The target was the flagellar assembly factor FliW from unclassified Candidatus Arthromitus.

Target sequence: MGEQMVLKNGSVVFEKGLPGFDGLKNFELVALEQVGFFNLSSSEQENISLLLIDPYIYFPNYEIEIDDSTTERLNIKDASDVLVLSVVTLNDDVEKITLNLRAPIIVNLTTGKCEQVILDREDYLVRQSLVVKRG

Starting minibinder: PPNFDTKSPEFLKMRIAYLMQFMYENAEMSLEELIKKAEKKLSETSDEKEKGVYRSMIDLFKKRANQ

Here is the predicted structure of the unmutated complex.
């Protein structure tokens, strides 16, 4: 799943909008040098950006099922079209930084269509700690 | 003192991205080894924001080493 590199830096569209960002649909998705990290910036409004992470890099057992309606809306043809990204919530204390495993952003790498979906998985946290204690 | 805003969202993104990559690449290292490697990285960079990142990383590892 996170192996597709075709649409690494490019325009993406949230046709239903991005929850929490009223009316903003057009964004730029840019891979960072750090593996699995992306910046999602609004093309429509200055200073609106989110840090996203490929959750499989750090949580290899993470898995999702994309329902038929989402597949249809995003025009997903097969699994190789799909990039799954989690939104990071920043904090001045890096040990308090979290990612949202419950509501990933689904990206169709071929078309650039995106949607944030809410999973029916109670085991996936909205505020999963990103920096775990090192043993 | 740094010439940039250390609490800006852009710097915080840089901090967490560098930290996670650093720990991922050096998963088998002890805290002492992580500190030494981060100090080496600090000495090799001329970019002020990167210096800030490595200083922050070293501070975190030293804090954990004293717990």
């Amino acid at each position: 799943m996170g192996e597709q590199m075709v649409l690494k830096n490019g325009s993406v569209v949230f046709e239903k909008g991005l929850p929490g960002f009223d009316g903003l649909k057009n964004f730029e998705l840019v891979a960072l040098e750090q593996v699995g990290f992306f910046n999602l910036s609004s093309s429509e409004q200055e200073n609106i950006s989110l840090l996203l992470i490929d959750p499989y890099i750090y949580f290899p057992n993470y898995e999702i099922e994309i329902d038929d309606s989402t597949t249809e809306r995003l025009n997903i043809k097969d699994a190789s079209d799909v990039l799954v990204l989690s939104v990071v919530t920043l904090n001045d204390d890096v040990e308090k930084i979290t990612l949202n495993l419950r509501a990933p952003i689904i990206v169709n790498l071929t078309t650039g269509k995106c949607e944030q979906v809410i999973l029916d998985r109670e085991d996936y946290l909205v505020r999963q700690s990103l920096v775990v204690k090192r043993g | 003192p740094p010439n940039f805003d250390t609490k800006s969202p852009e710097f915080l993104k840089m901090r967490i991205a560098y930290l996670m990559q650093f720990m991922y690449e050096n998963a088998e290292m002890s805290l002492e080894e992580l500190i030494k490697k981060a100090e080496k990285k600090l000495s090799e960079t001329s970019d002020e924001k990167e210096k800030g990142v490595y200083r922050s990383m070293i501070d975190l590892f030293k804090k954990r080493a004293n717990q």

All structures and binding effects described here were predicted by computation, and none was measured.

The first variant, Gln21Ile in the binder's first helix, came out far behind in the prediction. Gln21 had rested against target Gln34 and hydrogen-bonded to the backbone of target Val35. With isoleucine, the binder could not be placed reliably, perhaps because a hydrocarbon side chain cannot supply that bond. The start remained the working design.

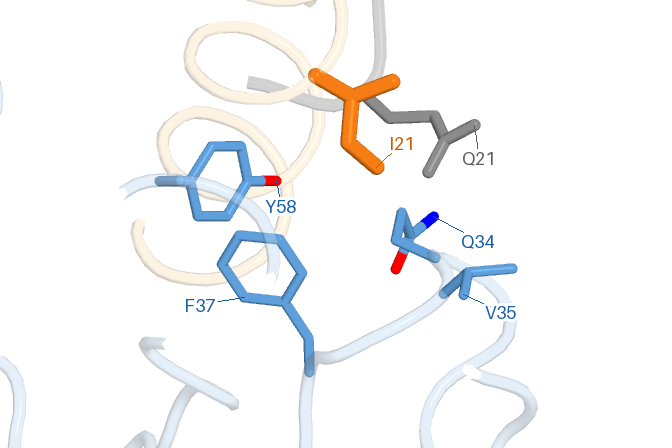
Gln21Ile near target Gln34, Val35 and Phe37, with the old side chain gray, the new one orange and target residues blue. Throughout, dashed lines are the polar contacts of just the one model drawn; only those that persist from model to model count as bonds in the text.

Lys13Leu and Tyr24Trp together were expected to hurt badly. Lys13 had hydrogen-bonded to target Asn39 and Ser49, whereas leucine offered only nonpolar contact with target Leu32, Phe37 and Leu51. Further along the first helix, residue 24 left target Ile57 and Tyr58 for Pro60. Binder Arg15 also lost its bond to the backbone of target Asp92. The missing hydrogen bonds may have mattered, but neither mutation was tested alone.

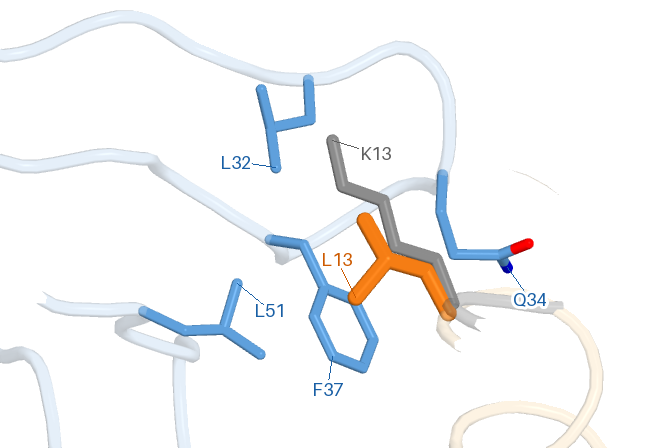
Lys13Leu near target Leu32, Phe37 and Leu51, with the old binder laid onto the new pose.

Ala17Lys was predicted to be strongly deleterious. The small first-helix alanine had sat against target Gln34 and Phe37, and lysine left no dependable model of the complex. A charge was probably hard to accommodate in that partly hydrophobic setting.

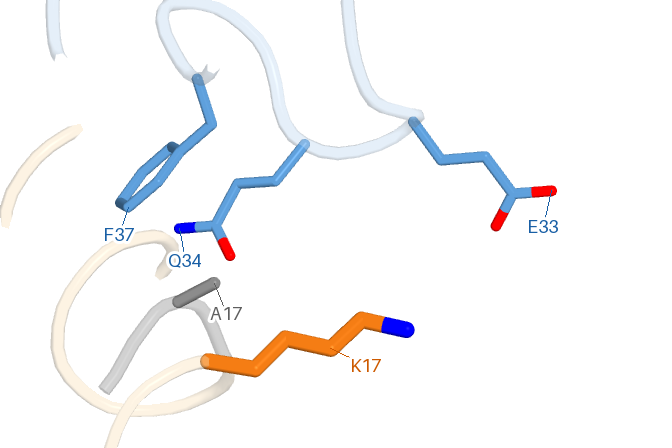
Ala17Lys beside target Glu33, Gln34 and Phe37.

Pairing Leu60Ala with Lys63Met in the third helix put the variant far behind in the prediction. Both original residues had met target Glu95, the leucine through packing and the lysine through a salt bridge. With both replaced, the binder's placement became uncertain.

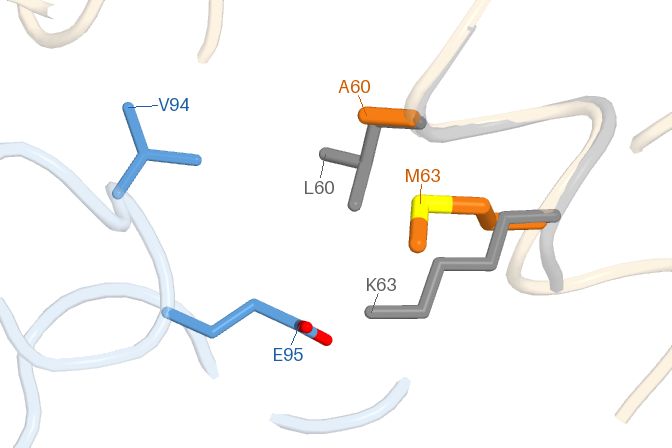
Leu60Ala and Lys63Met near target Val94 and Glu95, laid onto the earlier design's pose.

Lys63Leu alone was predicted to be neutral and was not kept. The salt bridge to target Glu95 disappeared, and leucine found no consistent partner. That bridge therefore seemed dispensable, suggesting that the preceding loss owed more to Leu60Ala or to the combination.

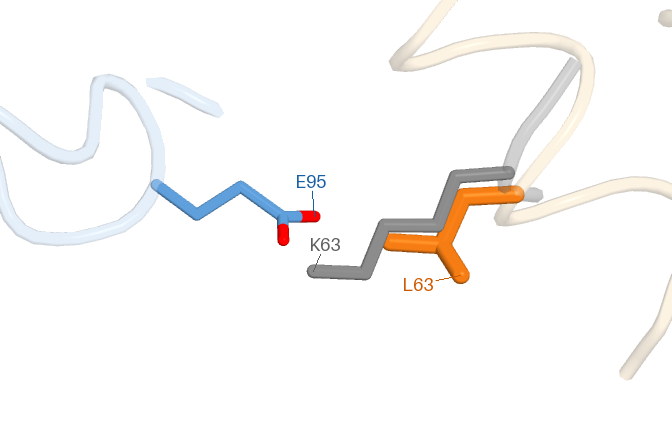
Lys63Leu beside target Glu95.

Pro9Leu with Tyr24Phe, both in the first helix, was expected to hurt considerably. Leucine settled against target Leu90, which proline had only grazed. Phenylalanine kept tyrosine's contact with target Tyr58 but lost Ile57, and the backbone of binder Met29 stopped bonding to target Arg134. Removing the tyrosine hydroxyl may have contributed, although Pro9Leu could also have been responsible.

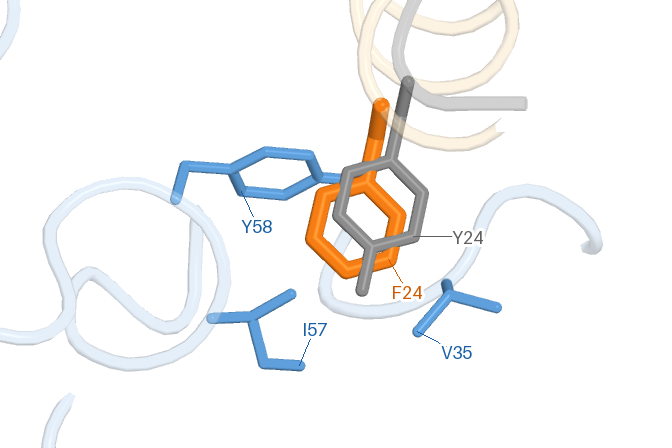
Tyr24Phe near target Val35, Ile57 and Tyr58.

Ala17Val with Tyr18Trp was expected to help, and this variant became the working design. Valine kept alanine's contacts with target Gln34 and Phe37 and also reached Leu51, while tryptophan did not hold tyrosine's contact with Gln34. Elsewhere, binder Arg64 gained a hydrogen bond to the backbone of target Val131, as binder Met20 lost touch with that residue. Better filling of a hydrophobic patch was a plausible explanation, though the gain belonged to the pair.

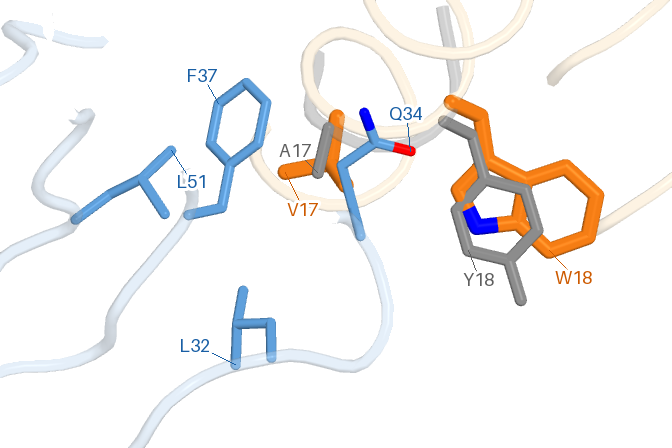
Ala17Val and Tyr18Trp near target Gln34, Phe37 and Leu51.

In the binder's second helix, Leu34Glu came out far behind the new working design in the prediction. Leucine had lain against target Arg134. Glutamate might seem a natural partner for arginine, yet no trustworthy arrangement emerged. The position probably needed leucine's nonpolar shape, either at the interface or within the binder's own fold.

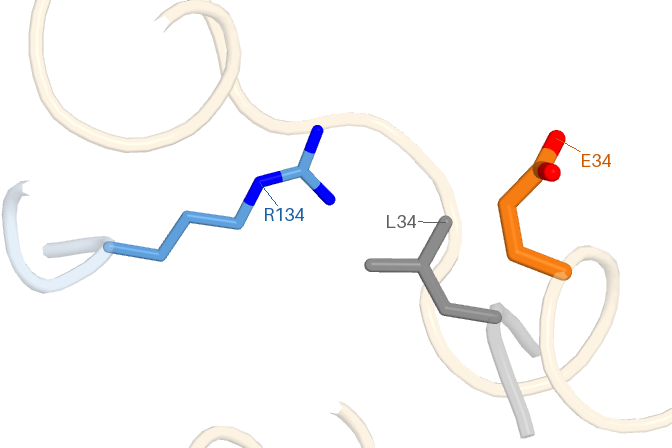
Leu34Glu beside target Arg134, laid onto the earlier design's pose.

Leu34Ile was predicted to be strongly deleterious too. Isoleucine only brushed target Arg134, and binder Arg64 lost its bond to the backbone of target Val131. Hydrophobicity alone was apparently insufficient, since isoleucine matches leucine in size but branches closer to the backbone.

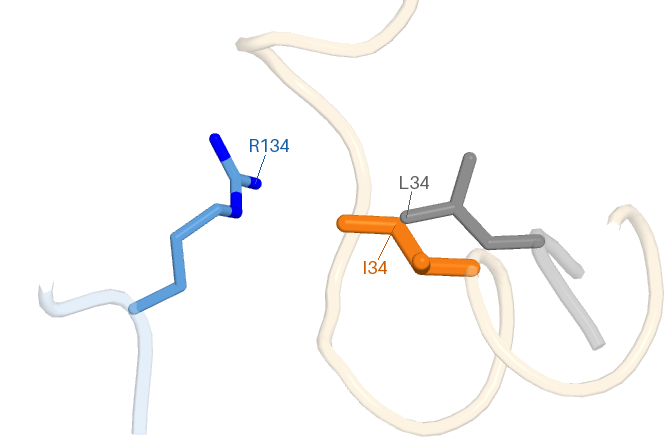
Leu34Ile beside target Arg134.

The variant combining Val17Met and Ala27Pro came out ahead in the prediction, and both mutations were carried forward. Methionine retained valine's partners and extended to target Leu32. In the loop after the first helix, proline preserved alanine's backbone hydrogen bond to target Arg134. Binder Trp18 and Tyr24 picked up target Gln34 and Val35 respectively, while binder Leu19 lost target Val94. A longer nonpolar side chain, a stiffer loop or both could explain the gain.

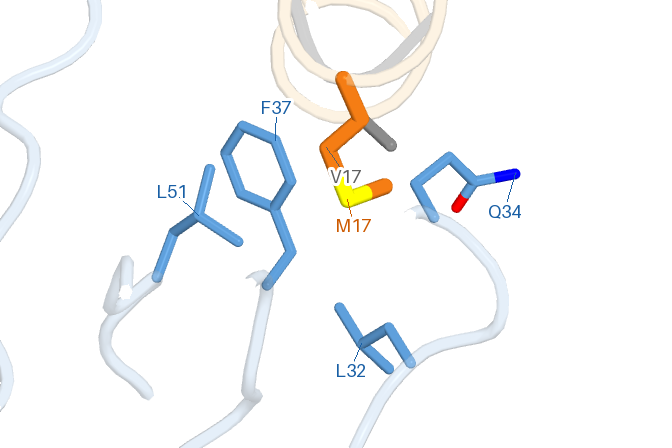
Val17Met among target Leu32, Gln34, Phe37 and Leu51.

Together, Leu12Phe and Ile16Val were expected to hurt severely. In the first helix, Leu12 had only skimmed target Leu90, Asn91 and Asp92, whereas Ile16 had nestled against target Ile97 and Leu130. The variant had no clear position on the target. Crowding by phenylalanine and a gap left by valine were both possible causes.

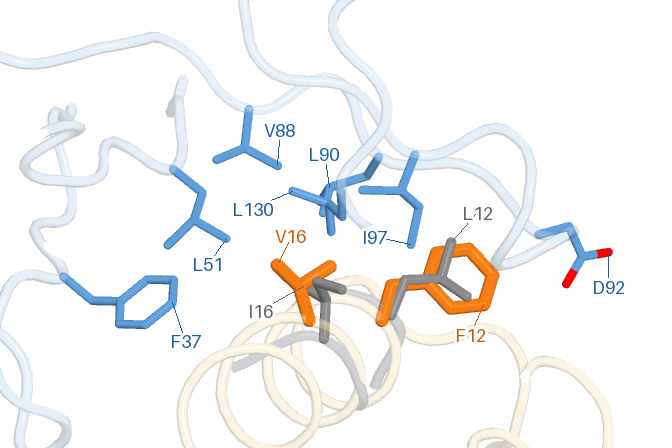
Leu12Phe and Ile16Val near target Leu90, Asp92, Ile97 and Leu130.

Lys7Tyr, in the loop before the first helix, fell far behind in the prediction. Tyrosine still touched target Asp92 but could not reproduce lysine's salt bridge, which suggested that this carboxylate needed a polar interaction as well as contact.

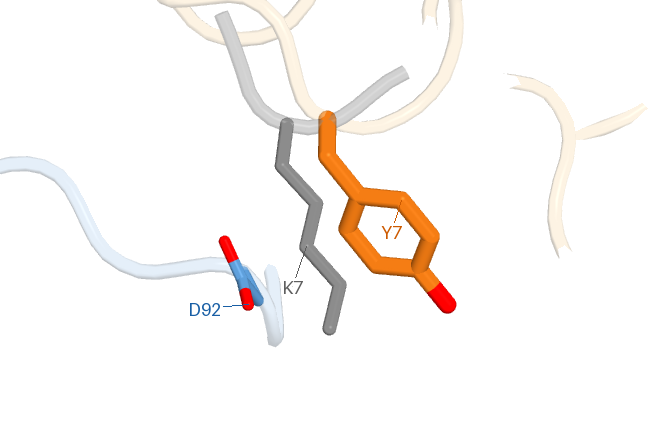
Lys7Tyr beside target Asp92.

At the same position, Lys7His was predicted to be neutral, so lysine stayed. Histidine replaced the salt bridge with a hydrogen bond to target Asp92, apparently an adequate substitute that tyrosine had not provided.

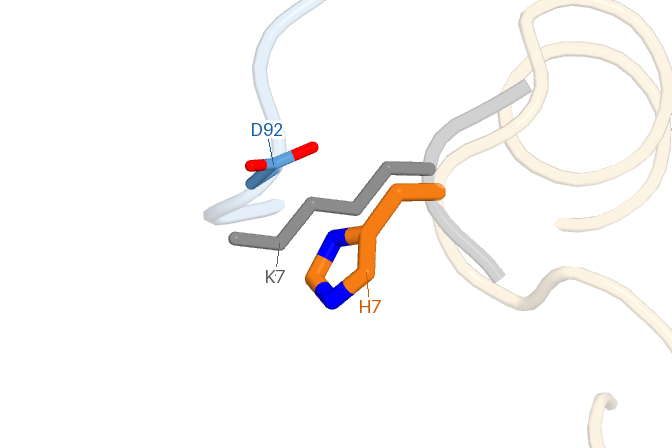
Lys7His beside target Asp92.

Arg64Trp, in the third helix, was predicted to be beneficial and joined the working design. Arginine had formed a salt bridge with target Glu95 and hydrogen bonds to the backbone of target Val131 and Val132. Tryptophan hydrogen-bonded to Glu95 and lay along target Val131, Val132, Lys133 and Arg134, while binder Gln67 gained a hydrogen bond to Lys133. The broad indole ring probably more than repaid the lost polar contacts by covering this loop while still offering a hydrogen-bond donor.

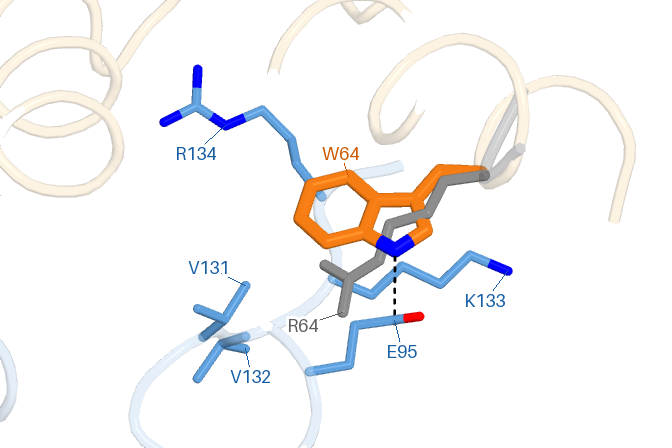
Arg64Trp near target Glu95 and Val131 through Arg134.

The prediction placed Ile16Arg far behind. Isoleucine had fitted against target Ile97 and Leu130, and with arginine the complex could not be modelled with confidence. This nonpolar site seemed poorly suited to a long, charged side chain.

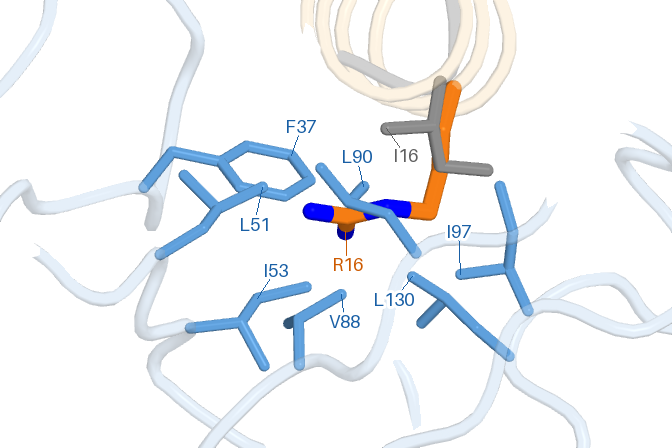
Ile16Arg near target Leu90, Ile97 and Leu130, laid onto the earlier design's pose.

Leu31Pro came out about level in the prediction and was not adopted. Proline touched target Arg134 as leucine had, and binder Leu19 regained target Val94. Proline often disrupts helices, but was probably tolerated here because it sat near the start of the second helix.

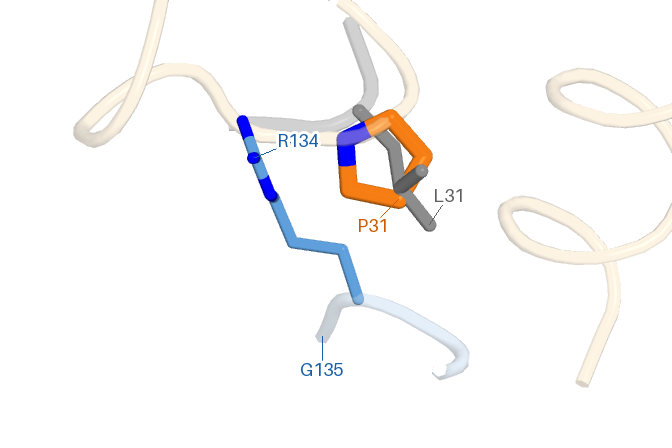
Leu31Pro beside target Arg134 and Gly135.

Gln67Asn, at the binder's C-terminus, was expected neither to help nor to hurt, and glutamine stayed. The shorter amide lost the hydrogen bond to target Lys133 and scarcely reached it, while binder Met17 picked up target Leu51. The terminal bond seemed to contribute little.

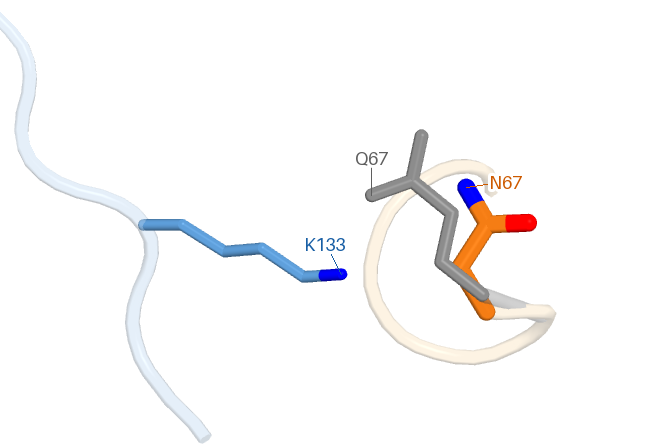
Gln67Asn beside target Lys133.

The best design overall carried Ala17Met, Tyr18Trp, Ala27Pro and Arg64Trp. It came out far ahead of the start in the prediction, with a confidently modelled interface.

Final sequence: PPNFDTKSPEFLKMRIMWLMQFMYENPEMSLEELIKKAEKKLSETSDEKEKGVYRSMIDLFKKWANQ

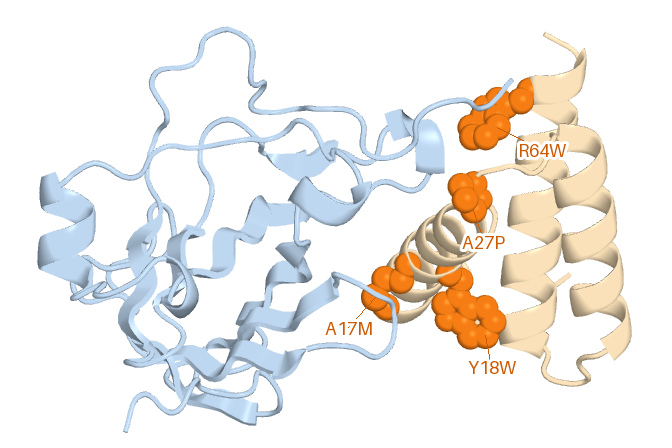
The whole final complex, with the target pale blue, the binder pale orange and side chains that differ from the start as orange spheres.

Against FliW, the predictions favored a first helix with a nonpolar center: Ile16 against target Ile97 and Leu130, Met17 against target Leu32 and Phe37, and the unvaried Met20 against target Phe37, Tyr58, Leu130 and Val131. Around it, they favored polar partners, with Gln21 for the backbone of target Val35 and lysine or histidine at position 7 for target Asp92. Binder Lys13, Tyr24 and Leu60 also looked worth keeping, though each was changed only in a pair. Toward the target's C-terminal loop, the preferred binder residues were Leu34 and Trp64, while positions 31, 63 and 67 each tolerated a substitution. The predictions disfavored positive charge at binder positions 16 and 17, glutamate or isoleucine at 34, and side chains that gave up the polar bonds at 7 and 21.